# Shaping a minibinder against a bacterial TIGR03067 domain

The target was a bacterial TIGR03067 domain-containing protein, of which the sequence used here may represent a single domain. Its binding site comprised a largely hydrophobic pocket, formed mainly by strands, and a rim made of loops and a short acidic helix.

Target sequence: MHPSRRGVMHWLTPVLSGCVLAWAQPAEAVQTKLQGTWTATKAERDGKAADDVVGHRLSVTGNRFQIQSQAGKSLYAGALRMHAGAKPTAIDFEHRQGALTGKAWKGIYVLDGDTLTICDNAANLAKTRPAAFAAKTGSGYVLITFKRTKP

Starting minibinder, 70 residues: MNAGKSAEEKLRRMIKVAEKSGDKEALKKLREIEEMYKKSGDAIKLLDALYDFIEKNAEFALKAGGGFFW

Predicted structure:
């Protein structure tokens, strides 16, 4: 059935269902619509309101992120990775500066105009990537709603 | 906004972890932050102090299983 050369084409066509293989190329390609600065307006962590996160700013420049607290303290920075083809779209925060250097958050996001919603495993790094935009008790997930910050 | 409640819960949880782990140095630092907060009532200052503590004591925060970082 396969034409003679399975899986070589051009790389490993076959197992496109393996999102990991897709990430072998990325690319640091981060959607143009994510560029800019975002302010957290609502957050839930592990089933409870996480108002300590409200007012934090996420800045995306190219494939890099920076996160500041409400008071302007630089907390984290690093690289963003996107997993093309994943549903919901997957995003990783690979930390290169700050308290979590060398660690990563694994998440999903959805963007609707000036509203960015992210759910990730930052409350328990041992958890796998969330499959839905929910941060129930015991999940280890954080669900954050951002609004684009005007320049 | 109710950042004070979340920040207080973050402090309380860190103190509990320090007590359970027997980390006397971490516990002393957290109690000092608690006293500062009791006097000021300033939730933003509390949160910044906790982030500073986490930055300087990241291995303690990682031992606690996350939840303090984001």
């Amino acid at each position: 059935m396969h034409p003679s050369r399975r899986g070589v084409m051009h790389w490993l066509t076959p197992v496109l269902s393996g999102c990991v293989l897709a990430w072998a190329q990325p690319a640091e390609a981060v959607q143009t619509k994510l560029q800019g600065t975002w302010t957290a307006t609502k957050a839930e962590r592990d089933g409870k309101a996480a108002d300590d996160v409200v007012g934090h700013r996420l800045s995306v420049t190219g494939n890099r992120f920076q996160i500041q607290s409400q008071a302007g303290k630089s907390l984290y920075a690093g690289a963003l990775r996107m997993h093309a083809g994943a549903k919901p779209t997957a995003i990783d925060f690979e930390h290169r500066q700050g308290a979590l250097t060398g660690k990563a958050w694994k998440g999903i996001y959805v963007l609707d105009g000036d509203t960015l919603t992210i759910c990730d495993n930052a409350a328990n790094l041992a958890k796998t990537r969330p499959a839905a935009f929910a941060a129930k008790t015991g999940s280890g997930y954080v669900l954050i709603t951002f609004k684009r910050t005007k320049p | 906004m109710n950042a004070g409640k979340s920040a207080e819960e973050k402090l309380r949880r860190m103190i509990k972890v320090a007590e359970k782990s027997g980390d006397k140095e971490a516990l002393k630092k957290l109690r000092e932050i608690e006293e500062m907060y009791k006097k000021s009532g300033d939730a933003i200052k509390l949160l910044d102090a906790l982030y500073d503590f986490i930055e300087k004591n990241a291995e303690f925060a990682l031992k606690a299983g996350g939840g303090f970082f984001w």

All structures and effects on binding described here were computed, and are best read as plausible estimates rather than measurements. Each candidate was made from, and compared with, the best design at that point, called the baseline.

In the starting model, the binder's terminal W70 lay among target V53, H56, I67, W105, A122, V142, I144 and F146, and hydrogen-bonded to target D120. Its neighbour F69 rested against target Y76, A99 and L100. Binder helix 3 presented Y51 and E55 to the region around target K73, while helix 1 met target D51 and D52.

## The pocket and the face of helix 3

E9L+W70Y was a poorer predicted binder than the starting design. In helix 1, leucine gave up the salt bridge between binder E9 and target K48. The tyrosine still occupied the pocket and bonded to target D120, but no longer reached target F146. A smaller ring may have filled the site less well, although either mutation could have been responsible.

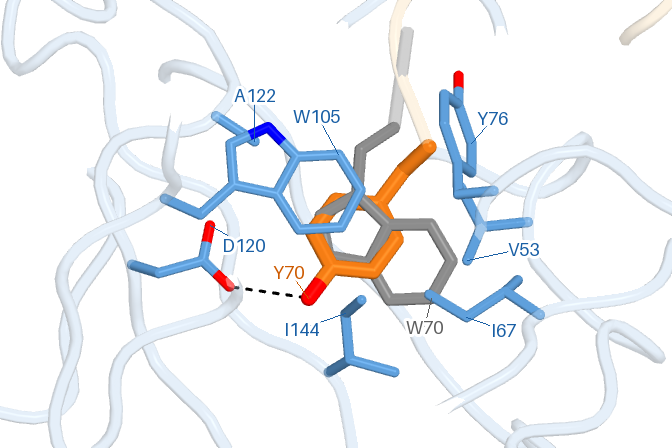
W70Y among target I67, W105, D120 and I144, with the old side chain gray, the new one orange and target residues blue. Only one of the repeated predictions is pictured each time, with dashes for its possible hydrogen bonds; only those that persist from model to model count as bonds in the text.

L47N+D48P was predicted to diminish binding sharply. In baseline helix 3, L47 lay against target D52, and D48 grazed target S69, A71 and K73. The candidate could not be placed reliably, so its contacts were unknown. Proline lacks a backbone amide hydrogen and may have disturbed the helix.

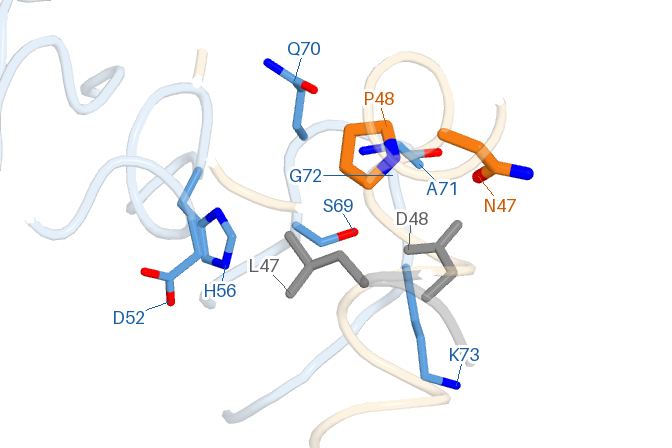
L47N+D48P laid onto the earlier design's pose, near target D52, S69, A71 and K73.

D48S+W70L was a far poorer predicted binder, with no dependable binding mode. Serine shortened a peripheral side chain in helix 3, while leucine could offer the pocket neither the broad ring of tryptophan nor its side-chain hydrogen bond to target D120. Their separate costs were unresolved.

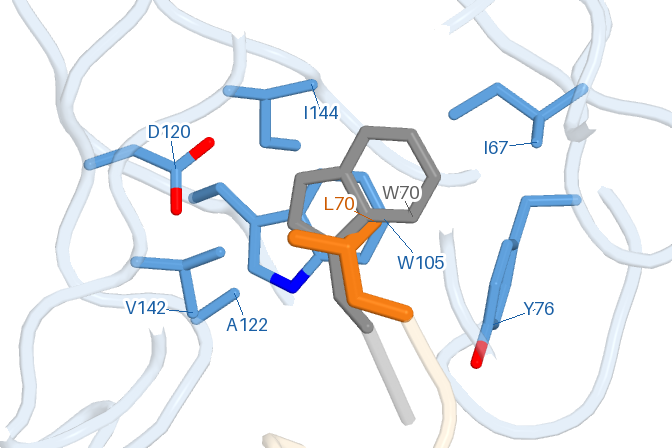
W70L with target I67, Y76, W105, D120 and I144.

L47F+Y51R greatly diminished predicted binding. Binder Y51 had hydrogen-bonded to target H56 and nestled against target S69, K73 and L75, but the candidate's position was uncertain. Arginine may have been repelled by target K73, and phenylalanine added nonpolar bulk beside the acidic target D52.

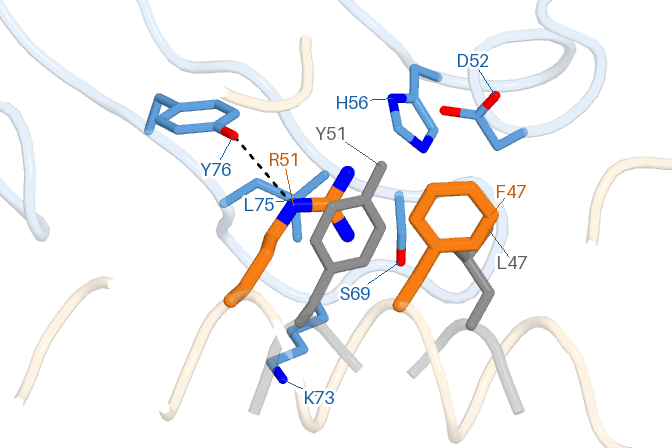
L47F+Y51R near target D52, H56, K73 and L75.

## The charged rim and the terminal loop

K10M+D52N left predicted binding about the same and was not retained. Binder K10 had formed a salt bridge with target D52 while lying near the like-charged target R45. Methionine kept contact with that aspartate but removed both attraction and repulsion. Binder N52 gained a hydrogen bond to target K73, while binder G67 lost its backbone bond to target A123. These changes may have cancelled out.

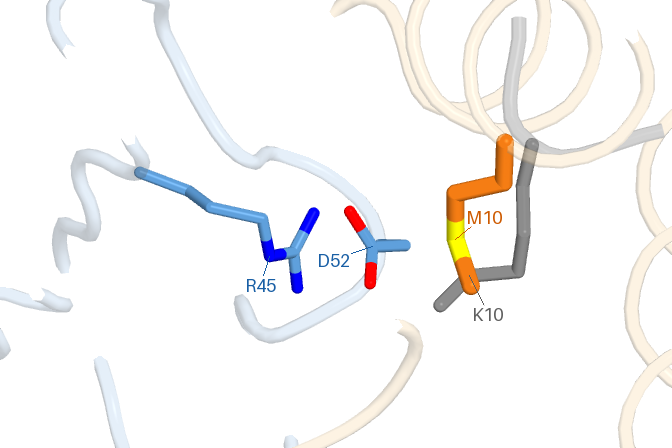
K10M beside target R45 and D52.

With N2S+E55L, the design became a much poorer predicted binder. Binder N2 had touched target D51, and binder E55 had paired with the charge of target K73. Leucine cannot make that salt bridge, which may have contributed, but no trustworthy arrangement of the complex emerged.

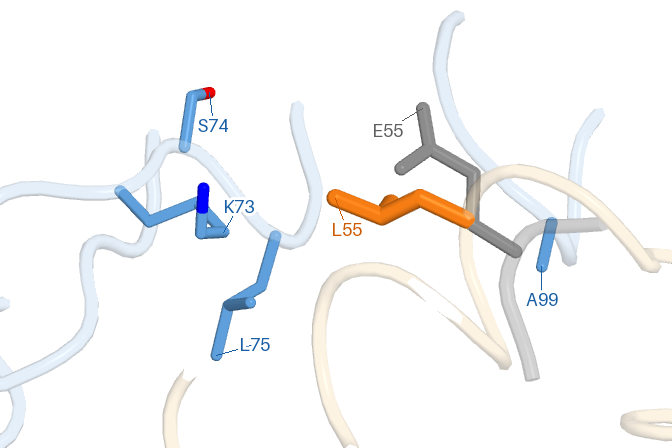
E55L near target K73, S74, L75 and A99.

I44Q+G66V was predicted to diminish binding. Glutamine in helix 3 made fuller contact with target A71, but valine in the terminal loop lost glycine's light touch on target A122 and A123. Hydrogen bonds from binder S6, Y51 and G67 also disappeared. A branched residue may have restricted the loop's approach to the pocket.

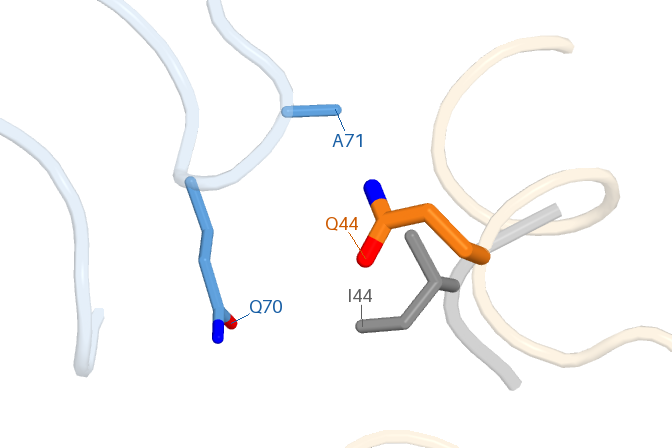
I44Q beside target Q70 and A71.

N2L+A3P yielded a poorer predicted binder. The original residues, at the entrance to helix 1, lay by target D51 and D52, a polar surface with little to offer leucine. The new complex was too uncertain for its contacts to explain the decline.

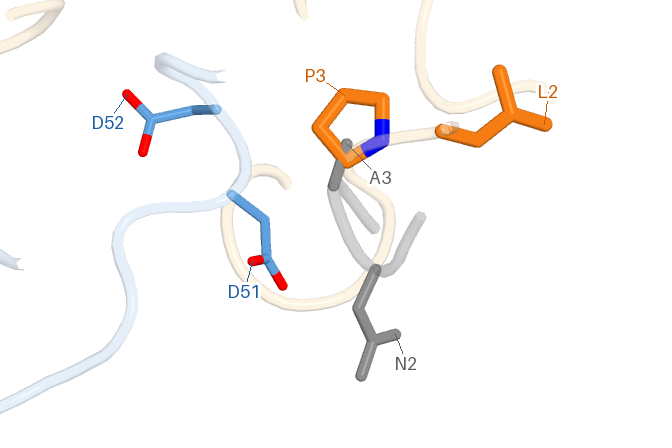
N2L+A3P near target D51 and D52.

L47M+W70A was expected to diminish binding severely, and the model settled on no credible placement. Methionine preserved the nonpolar character of binder position 47, whereas alanine reduced the pocket-filling ring to a methyl group. An emptied pocket was a plausible cause, though it was not tested alone.

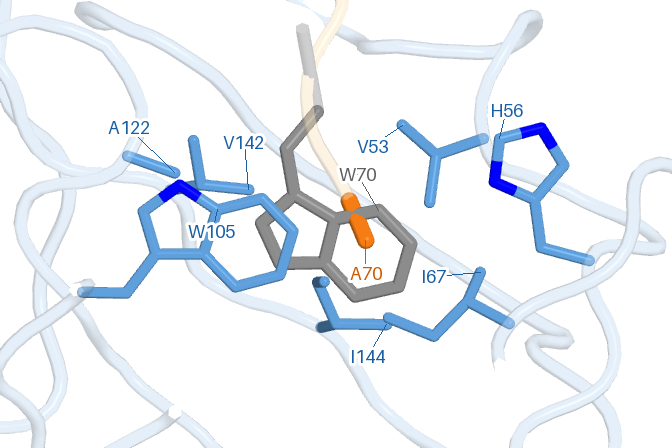
W70A among target V53, H56, I67, W105 and I144.

D48L+L62I was a far poorer predicted binder and had no well-defined position on the target. Both original residues made only glancing contacts, with L62 in helix 4 approaching target L100, K103 and L125. Those contacts did not account for so large an effect.

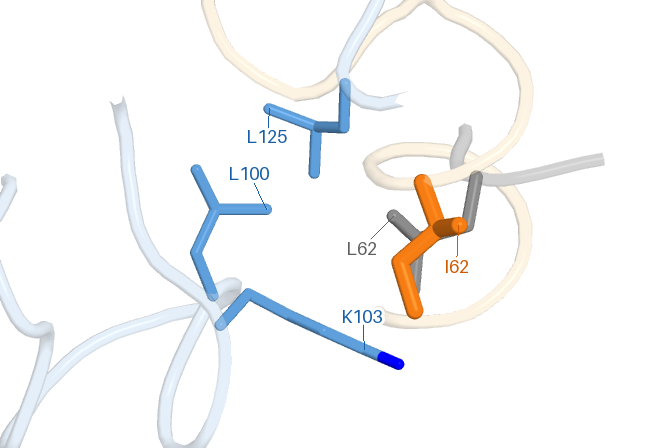
L62I near target L100, K103 and L125.

D52S+G67E was predicted to boost binding and became the baseline. Serine replaced a marginal contact with target K73 by a hydrogen bond, although asparagine had done likewise without net benefit. In the terminal loop, the backbone bond to target A123 passed from binder position 67 to G66, and E67 lay just within reach of target R45. Binder L62 also settled against target L100. Charge complementarity and a rearranged loop may have outweighed losses that included binder E9's salt bridge.

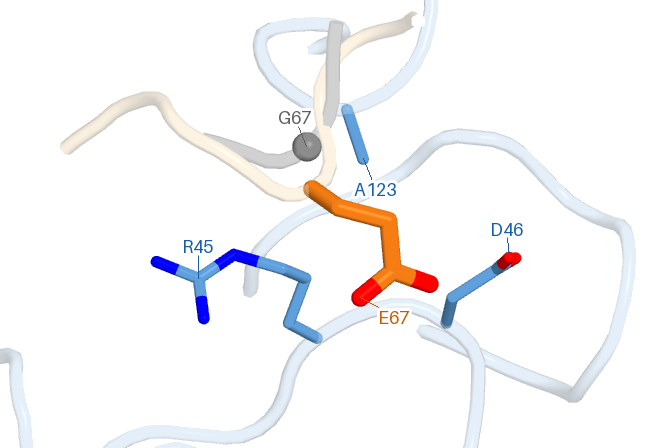
G67E near target R45, D46 and A123.

## Helix 1 and the outer surface

S6A+K16E gave a better predicted binder, and both mutations were carried forward. Alanine stayed against target D51 but gave up serine's hydrogen bond to the backbone of target D52. Binder position 16 had no lasting contact before or after. Further away, the backbones of binder G65 and E67 gained bonds to target N124 and R45, respectively. Alanine's preference for helices may have helped, but its contribution was not isolated.

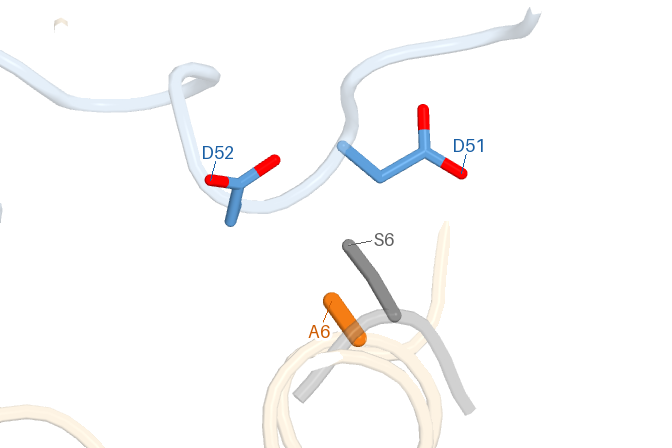
S6A beside target D51 and D52.

G4S+A26L boosted predicted binding and was adopted into the baseline. Neither position, in helices 1 and 2 respectively, engaged the target consistently in either design, and binder Y51 lost its hydrogen bond to target H56. The contacts therefore left the gain unexplained, though an effect on the binder's own fold was possible.

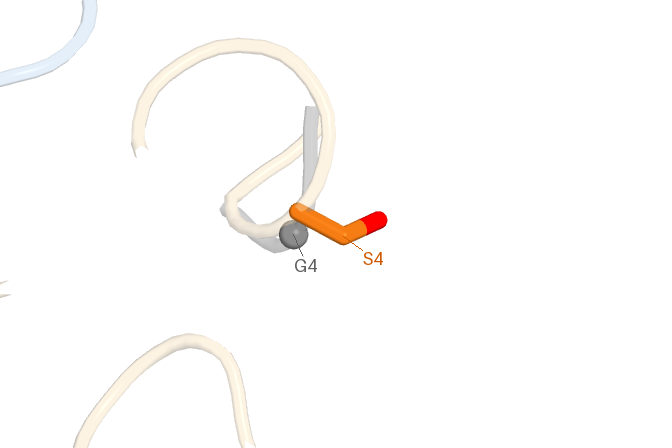
G4S, with no target residue close enough to be drawn.

## The aromatic contacts and neighbouring target loops

A58M+W70Y was a poorer predicted binder than this baseline. Methionine in helix 4 reached target A99 more fully than alanine had. Tyrosine kept the hydrogen bond to target D120 but lost tryptophan's packing against target V53, I67, F93 and F146. Together with the earlier tyrosine candidate, this suggested that the polar bond could not substitute for filling the pocket.

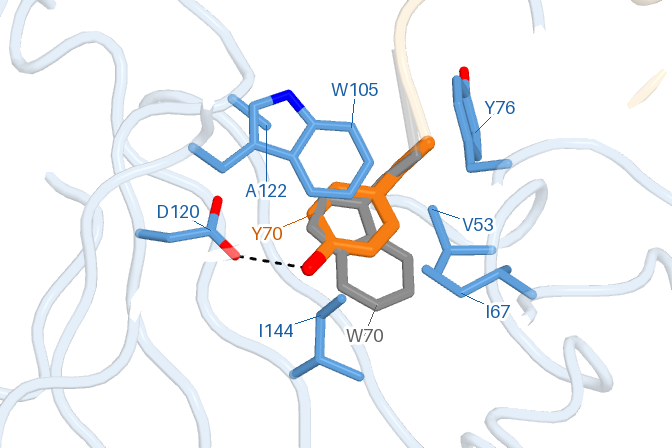
W70Y among target V53, I67, W105 and D120.

A58S+F69N was predicted to diminish binding. Serine lost alanine's faint contact with target A99. Asparagine preserved the contacts of binder F69 with target R45 and L100 and added a bond to the backbone of target A122, but binder W70 no longer rested on that alanine. The added bond may not have repaid the cost of placing a polar amide beside a leucine.

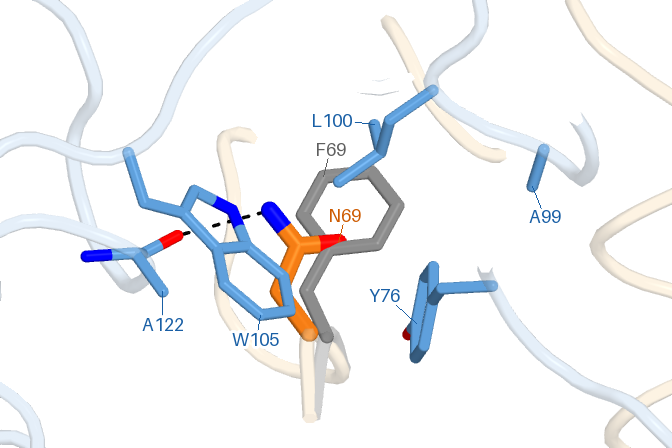
F69N near target Y76, A99, L100 and A122.

I54H+L62F made a much poorer predicted binder. Histidine drew closer to target A99, and phenylalanine extended the existing contact with target K103 to target L125. Meanwhile, binder W70 lost its backbone bond to target Y76. The new rings may have disturbed the packing of helices 3 and 4, but the contacts alone did not explain the size of the loss.

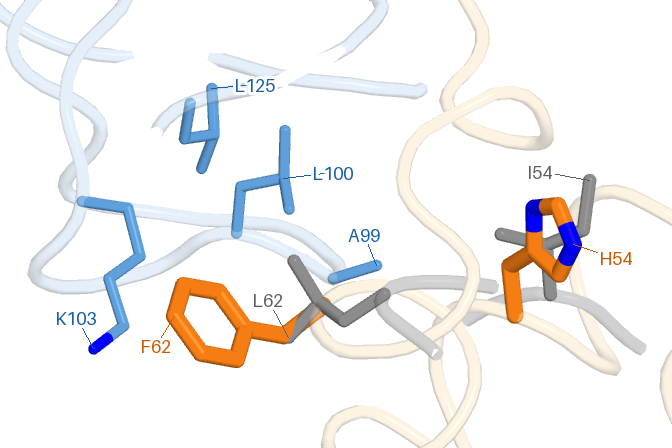
I54H+L62F with target A99, L100, K103 and L125.

Y51L+L62F strongly diminished predicted binding. Binder Y51 had lain against target H56 and L75, and binder L62 against target K103, yet neither replacement held a persistent contact. Leucine may have lacked tyrosine's reach, but L62F was shared with the preceding candidate and could equally have been responsible.

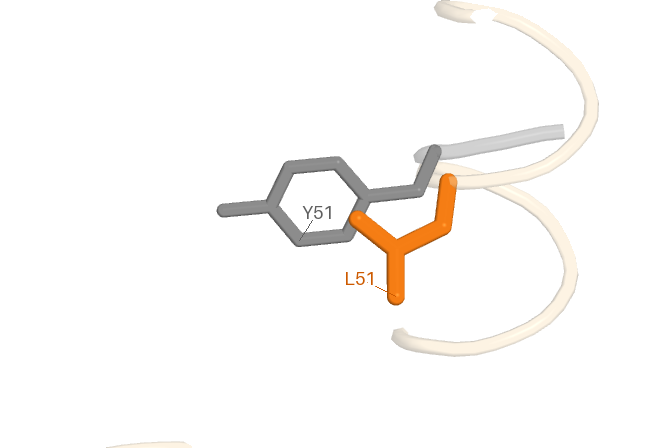
Y51L, with the old binder laid onto the new pose and no target residue near enough to be drawn.

E55Q+A58L was a poorer predicted binder. In this baseline, binder E55 rested against target G98 and A99. Glutamine kept the latter contact and bonded to the backbones of target S74 and L75, while leucine also pressed against target A99. The added contacts did not explain the outcome, although losing a negative charge near target K73 may have mattered.

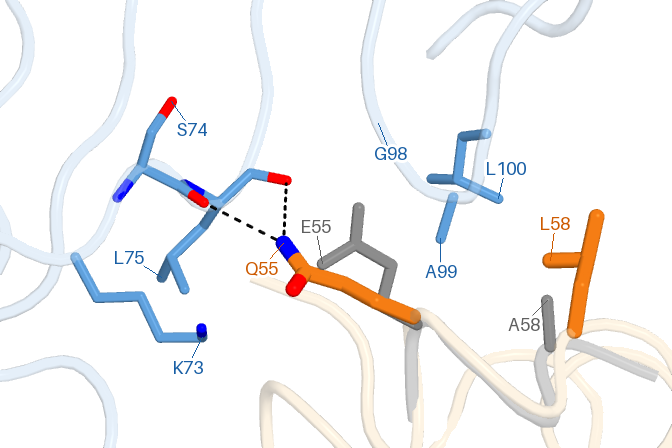
E55Q+A58L near target K73, S74, L75, G98 and A99.

S4K+D48K was expected to diminish binding. Binder position 4 remained without a stable partner. Binder D48 had hydrogen-bonded to target S69 and lain against target K73, whereas its replacement only brushed K73, and binder S52 lost its bond to that residue. Repulsion between the two lysines was a reasonable interpretation.

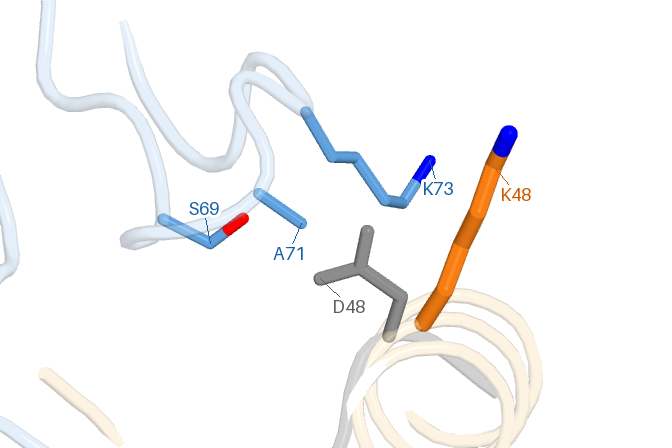
D48K beside target S69, A71 and K73.

## The interface as a whole

The best design combined D52S+G67E, S6A+K16E and G4S+A26L. It was a far better predicted binder than the start, and its interface was modelled with confidence.

Final sequence: MNASKAAEEKLRRMIEVAEKSGDKELLKKLREIEEMYKKSGDAIKLLDALYSFIEKNAEFALKAGGEFFW

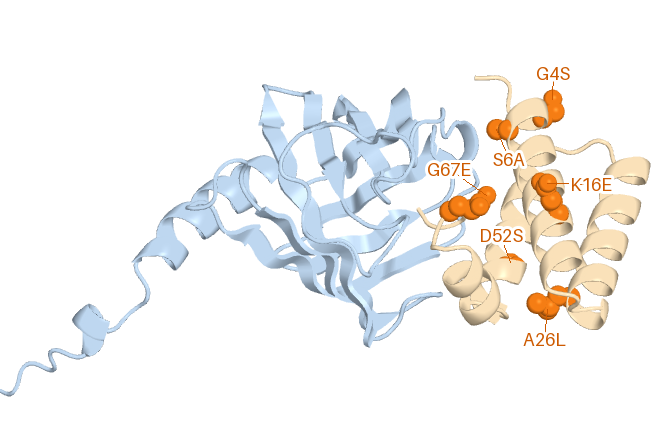
The final complex, with the target pale blue, the binder pale orange and side chains that differ from the start as orange spheres.

The predictions favored tryptophan at binder position 70, where it both filled the hydrophobic pocket and bonded to target D120. Leading into it, they favored a nonpolar ring at position 69 against target L100, and a glycine-rich loop, with glutamate at 67, whose backbone could bond to target R45, A123 and N124.

Along binder helix 3, the preferred pattern was tyrosine at 51 against target H56 and L75, with acidic residues at 48 and 55 and a small hydrogen-bonding residue at 52 around target K73. Leucine remained the choice at 47 and 62, as did alanine at 58. In helix 1, A6 and K10 met the target's acidic helix.

Because mutations came in pairs, these individual preferences remained inferences. With that caution, the predictions argued against shrinking binder W70, replacing the rings of Y51 or F69, exchanging L62 for isoleucine or phenylalanine, introducing proline into the helices, or bringing positive charge near target K73.